Our target was a head-tail adaptor protein from Actinomycetes, or possibly one domain of it. The site was mostly strand, with neighbouring loops and a little helix near the N-terminus.

Here is the target: MDIAHLLNRVLEVWRTVRSPDGGGGWETALVRQADVFAKVDQPSAAEQLLAQQGGAEHTHSVYLLPGADVRRGDELRGGSQTFRVVSVVEPSAPVYRKAECHLVEKEGA

And here is the starting binder, an antibody Fv: VH: QVQLKESGPGLVAPSQSLSITCTVSGFSLSGSRINWIRQPPGKGLEWLGMILKGGPTAYNSALKSRLSITKDNSKSQVFLKMNSLQTDDTARYYCARSDTHEEGIILLEYWGQGTLVTVSA VL: DIQMTQTTSSLSASLGDRVTISCRASHDLSRFLNWYQQKPDGTLKLLIYYIDKLASGVPSRFSGSGSGTDYSLTISNLEQEDVATYFCQQSYSVLMTFGGGTKLEIK

This is the structural model for those sequences.
């Protein structure tokens, strides 16, 4: 089974990398990893209204090819949008990976 | 200045393989996405495939079994290979850089001039 | 795959005319529709993206419109340099497809 025909985005993967700060603590930075092909599902009208009322980001499902290196905590960036990965789920048959994401507001990125 | 230039064999016999090179300049290939598109004489445009910054590829579903796109970032070159050529593979072959704009829309913003490949016995 | 249809393959008009080129998609494109111009020498350039946004350097006499599955490219005040073939292209899918093209000639 091939999901290539469903893919509708190319997204940049950005990952937090931690390093020692020299004083016993940590410094963090977002580091660009690679591009991925993706299927980004739009939130429903009900999901959009709930997000507006609660001030929360939209919830989006992002479907990826098997083997895509996307992890919880990554940011998926495309155009002016940033999606923060909350979880990654794989079906028992390895035909895709699914990242559940919150859309981060452009200004609050 | 962004430039892409295709270089191909001109004439190829049926059943052979096609190899075309896209040489780029004015931008870093390693940070870019490159597409291949062809146009048979007197006909429309057909997207063949794309290679992403990290190397992942996507291909036209009807042609996928015959296509391979690879690149060499150090040489600023992208390669199209197509196997099992037939006469209806005669076309002008273009490479194009795609960019992502508003809402994630993918655009073919910069095009090469194309190179004609004729498949004939 | 998403099919793109330009039913008019050839169109002839006079200088100064207003010309409309139509494009239809098999699926709702969610505004992911672009237009390209191919000059007679075979050179291609992006003309309009996201239905109605002009690419850099494109004259304002070009405009785009449409929604859902039906789209149009309009050229107002037609000029000699507009002799070209115009292709619509969907980017709703990574597997991009083009319309068959509409060749514009000046009488």

Numbering runs sequentially along each chain, not by an antibody scheme. I'll call binder residues heavy or light; the others belong to the target. However plausible they sound, these structures and binding effects were computed, never measured.

In the starting model, heavy L52 lay against V10, D35, V36 and F37, while heavy R33 and heavy K53 formed salt bridges with D35 and E12, respectively. Light V94 and light L95 met the N-terminal stretch. A script made each candidate by a swap in the working design, the best one so far.

We begin in CDR-H2 with heavy A58R, which was predicted to destabilize the complex. The alanine had rested against F37, and with arginine no reliable pose emerged. A long, charged side chain probably fitted poorly beside that ring.

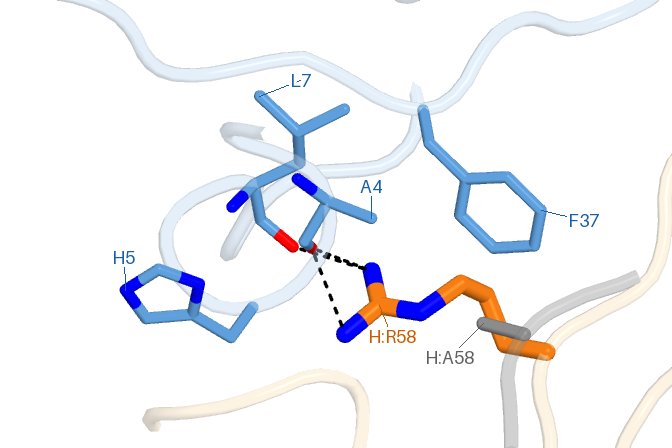
Heavy A58R is shown near A4, H5, L7 and F37, with the old side chain gray, the new one orange and target residues blue. These views use one predicted model apiece and draw its polar contacts as dashes; the text counts only contacts that most of the models share.

Light L95V, in CDR-L3, was predicted to destabilize the complex severely. Leucine had leaned on the helical residues A4 and H5, whereas the valine candidate could not be placed with confidence. Valine is also hydrophobic, but perhaps lacked the reach.

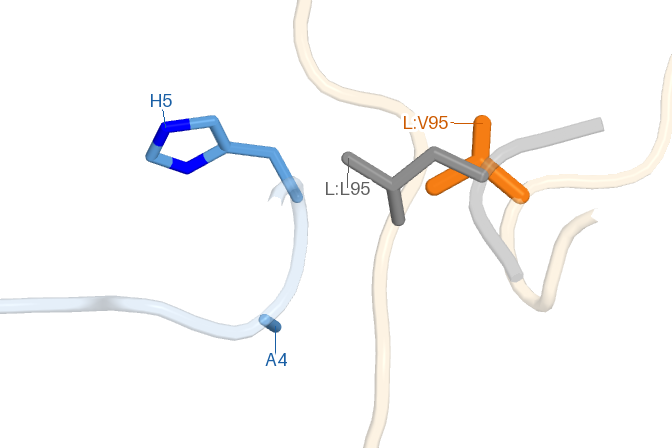
Light L95V is shown beside A4 and H5.

Heavy G54E was predicted to stabilize the complex. This CDR-H2 glycine had made no lasting contact. Glutamate formed a salt bridge with R32, lay against A34 and hydrogen-bonded to the D35 backbone, while heavy E103 gained contact with Q81. Those gains apparently outweighed the nearby negative charge of D35, and this became the working design.

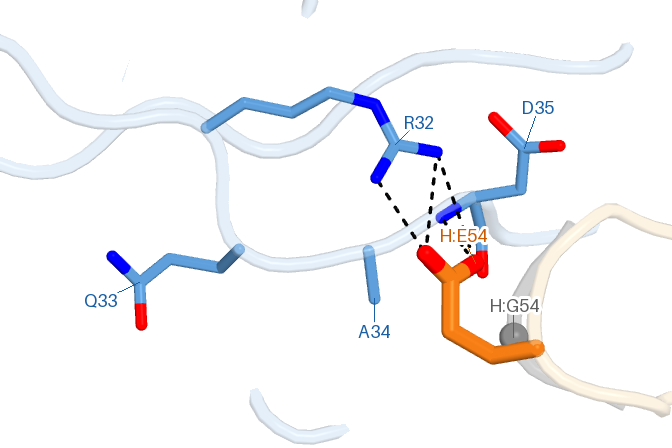
Heavy G54E appears with R32, Q33, A34 and D35.

For heavy T100S, in CDR-H3, the prediction was a destabilized complex. Threonine had grazed V10 and G79; serine grazed only V10. Heavy R33 also lost a salt bridge with E12, and heavy K53 a backbone hydrogen bond to D35. The missing methyl group may have helped position the loops.

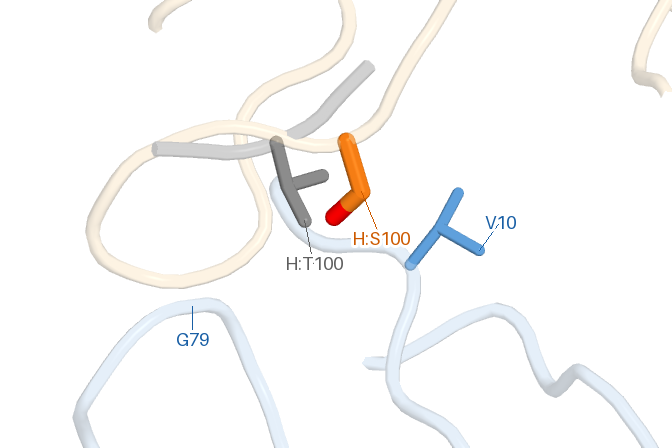
Heavy T100S is drawn with V10 and G79.

Heavy T57N was likewise predicted to destabilize the complex. Both residues merely brushed F37, but the surrounding CDR-H2 contacts changed. Heavy L52 left V36, and heavy E54 lost its R32 salt bridge and now bonded to the D35 backbone through its own backbone. That suggested an indirect effect on loop shape.

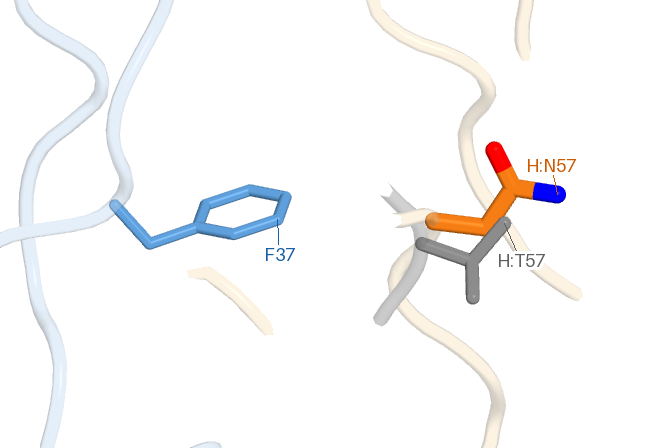
Heavy T57N is shown next to F37.

Light Y92M left predicted stability about the same, and the swap was not kept. Tyrosine and methionine both just skimmed N8, so this CDR-L3 side chain seemed to contribute little to the interface.

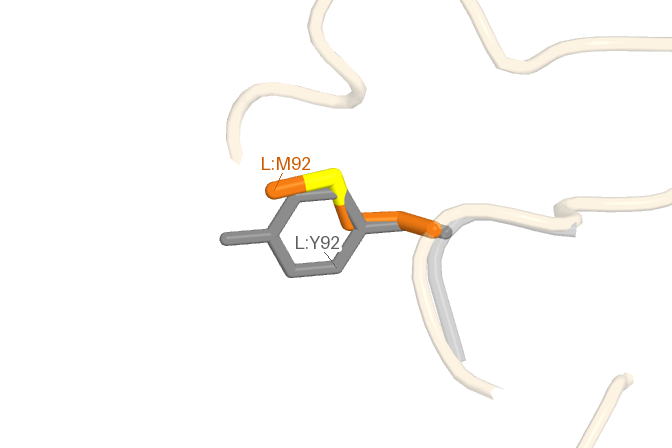
Light Y92M is shown with no target residue near enough to draw.

With heavy L52F, the complex was predicted to be greatly destabilized. Leucine had nestled among V10, D35, V36 and F37, and phenylalanine yielded no trustworthy pose. I would infer that this patch could not accommodate a larger, rigid ring.

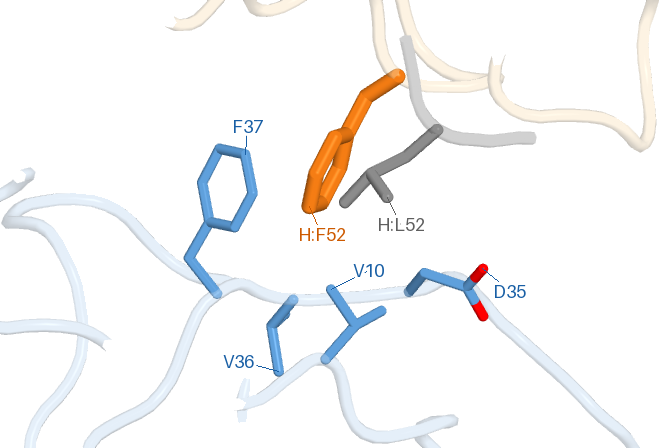
Heavy L52F appears among V10, D35, V36 and F37.

Light V94Y was also predicted to destabilize the complex strongly. Valine had touched L7, N8, R9 and F37, its backbone hydrogen-bonded to that of L7. Tyrosine gave no dependable arrangement to inspect, though crowding was a plausible cause.

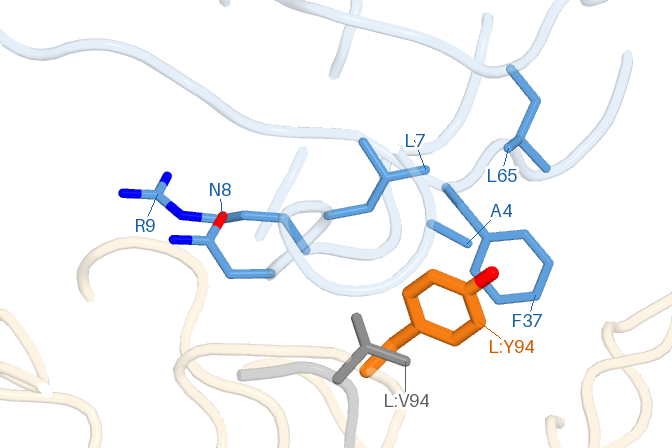
Light V94Y is drawn with A4, L7, N8, R9, F37 and L65.

At the same position, light V94G made little difference to predicted stability. Glycine gave up the side-chain packing but kept the L7 backbone bond and added one with H5. Light L95 left H5 to pack and hydrogen-bond with L7, and heavy I106 met R9, while heavy R33 lost E12 and heavy P56 lost F37. Gains and losses seemingly cancelled, and valine stayed.

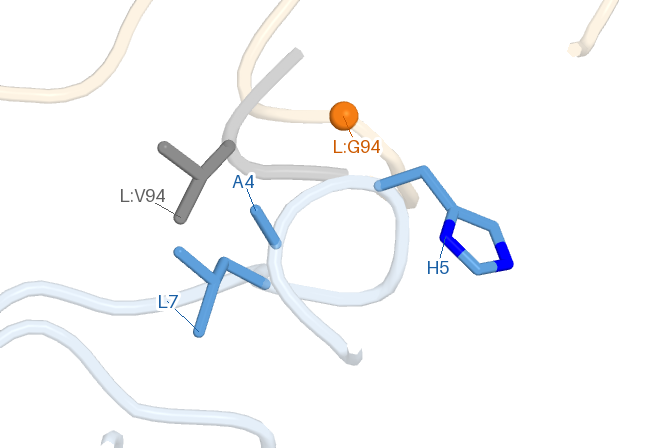
Light V94G is shown near A4, H5 and L7, with the old binder laid onto the new pose.

Destabilization was predicted for heavy E102H, in CDR-H3. Glutamate had held S80 through backbone hydrogen bonds, whereas histidine only brushed G79. Heavy T100 gained packing with V10, and heavy G104 a backbone bond to it, but these apparently could not replace the hold on S80.

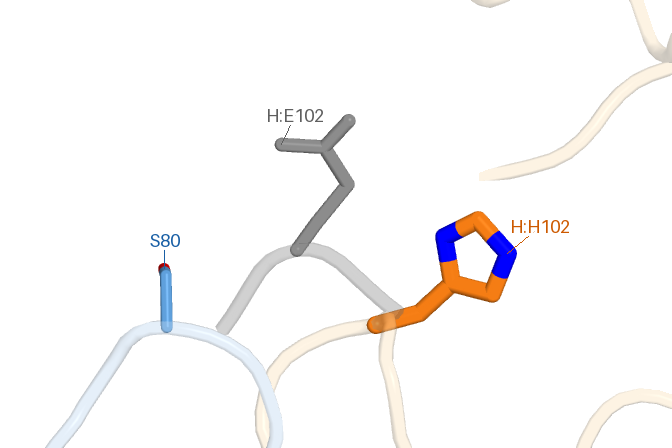
Heavy E102H appears beside S80.

Nearby, heavy G104K was predicted to destabilize the complex sharply. Glycine had scarcely met R9, G78 and G79. Lysine pressed against them and Q81, and hydrogen-bonded to Q81, but brought its positive charge close to R9. Meanwhile heavy R33 lost its E12 bridge, and backbone bonds vanished from heavy K53 to D35 and from heavy E103 to R9. Repulsion and bulk may have cost more than the new contacts returned.

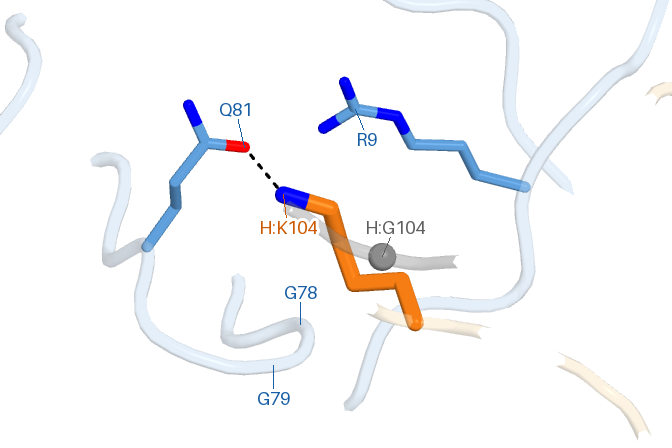
Heavy G104K is drawn with R9, G78, G79 and Q81.

Heavy E54M brought a large predicted destabilization. Methionine kept the contact with A34 but lost the R32 salt bridge and the bond to the D35 backbone. Heavy R33 also let go of E12, and heavy E103 of R9 and Q81. Since glycine and methionine both trailed glutamate, its polar interactions probably mattered more than filling space.

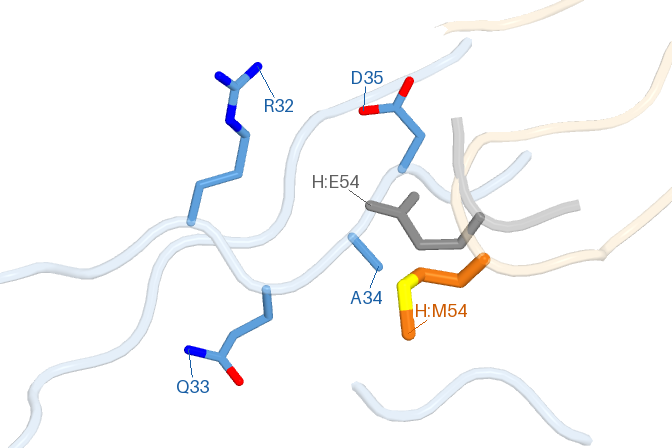
Heavy E54M is shown with R32, Q33, A34 and D35.

Light V94M was predicted to destabilize the complex. Methionine still touched L7 and F37, but lost N8, R9 and the L7 backbone bond. Elsewhere, heavy L52, heavy P56 and heavy E103 each lost packing, and heavy R33 approached the like-charged R32, although heavy K53 gained contact with R32 and heavy H101 bonded to G79. Taken with tyrosine and glycine, this pointed to limited room at light position 94.

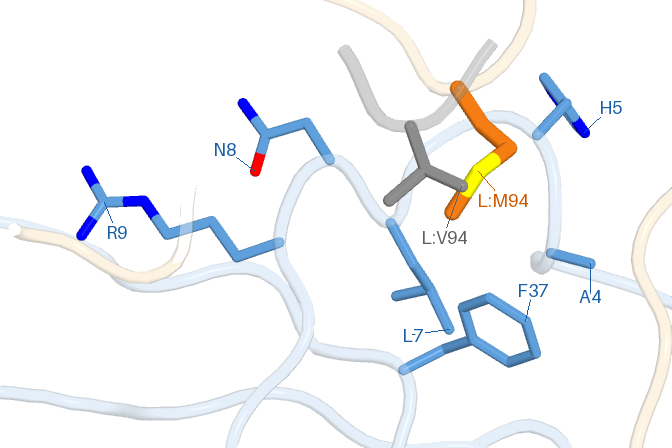
Light V94M appears with A4, H5, L7, N8, R9 and F37.

Back in CDR-H2, heavy P56S was computed to be destabilizing. Proline and serine both lay against F37, so the contacts did not explain the result.

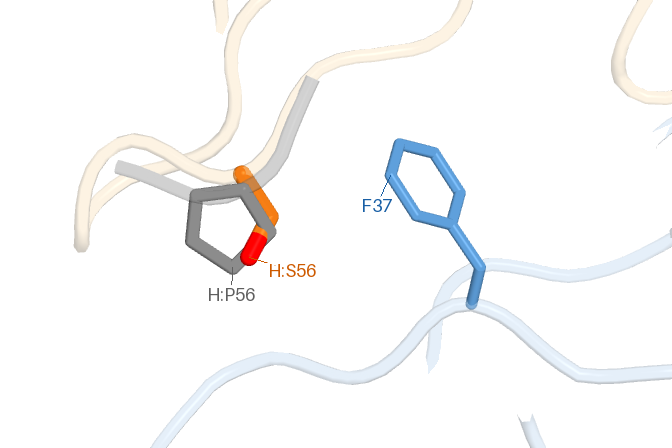
Heavy P56S is drawn beside F37.

For heavy K53R, the prediction was a stabilized complex. Arginine preserved the lysine's E12 salt bridge and its packing and backbone bond with D35. It added a salt bridge to D35 and packing against R32, whose like charge remained close, and heavy T100 settled against G78. Its broad guanidinium group probably served both acids better than lysine could. The swap joined the working design.

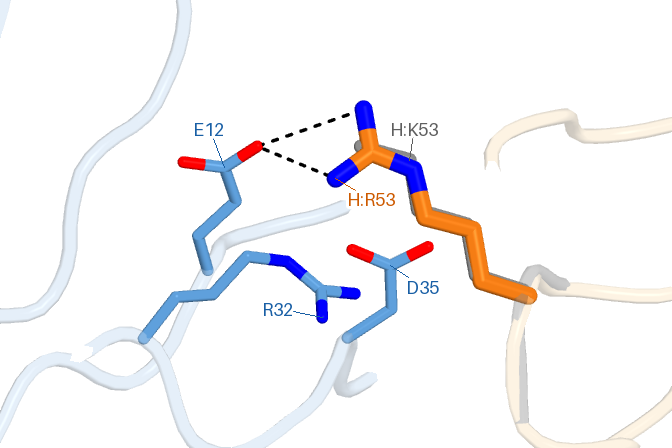
Heavy K53R is shown with E12, R32 and D35.

Heavy T100E was predicted to destabilize that complex. Glutamate kept the threonine's contact with G78, adding a salt bridge to R9 and a hydrogen bond to the G79 backbone. However, heavy M50 lost F37, heavy E102 lost a backbone bond to S80, and heavy E103 lost its packing against Q81. As with serine, replacing this threonine seemed to disturb contacts elsewhere.

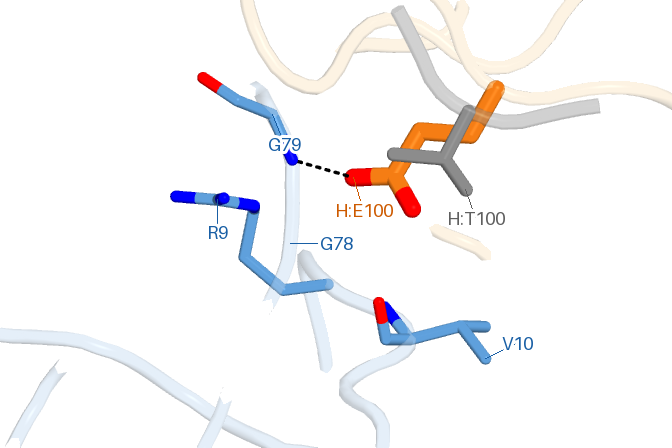
Heavy T100E appears with R9, V10, G78 and G79.

The best design overall therefore carried heavy G54E+K53R. It was predicted to form a far more stable complex than the start, with moderate confidence in its modelled interface.

Here is its sequence: VH: QVQLKESGPGLVAPSQSLSITCTVSGFSLSGSRINWIRQPPGKGLEWLGMILREGPTAYNSALKSRLSITKDNSKSQVFLKMNSLQTDDTARYYCARSDTHEEGIILLEYWGQGTLVTVSA VL: DIQMTQTTSSLSASLGDRVTISCRASHDLSRFLNWYQQKPDGTLKLLIYYIDKLASGVPSRFSGSGSGTDYSLTISNLEQEDVATYFCQQSYSVLMTFGGGTKLEIK

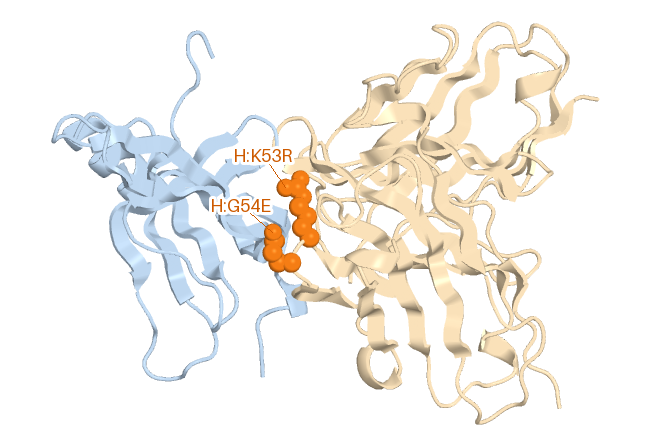
The whole final complex is shown with the target pale blue, the binder pale orange and the side chains of heavy G54E+K53R as orange spheres.

So what did this target want from a binder? The predictions favored matched charges in CDR-H2: arginine at heavy 53 for E12 and D35, and glutamate at heavy 54 for R32. Around V10 and F37, they favored the compact nonpolar packing of heavy L52, heavy P56 and heavy A58. Along the N-terminal stretch, they preferred leucine at light 95 and, at light 94, valine or glycine, which both kept the backbone bond with L7. They also favored retaining heavy T57, heavy T100 and the hold of heavy E102 on S80. They argued against bulk at heavy 52, heavy 58 and light 94, against lysine beside R9 at heavy 104, and against gaining a local contact at the expense of the surrounding interface.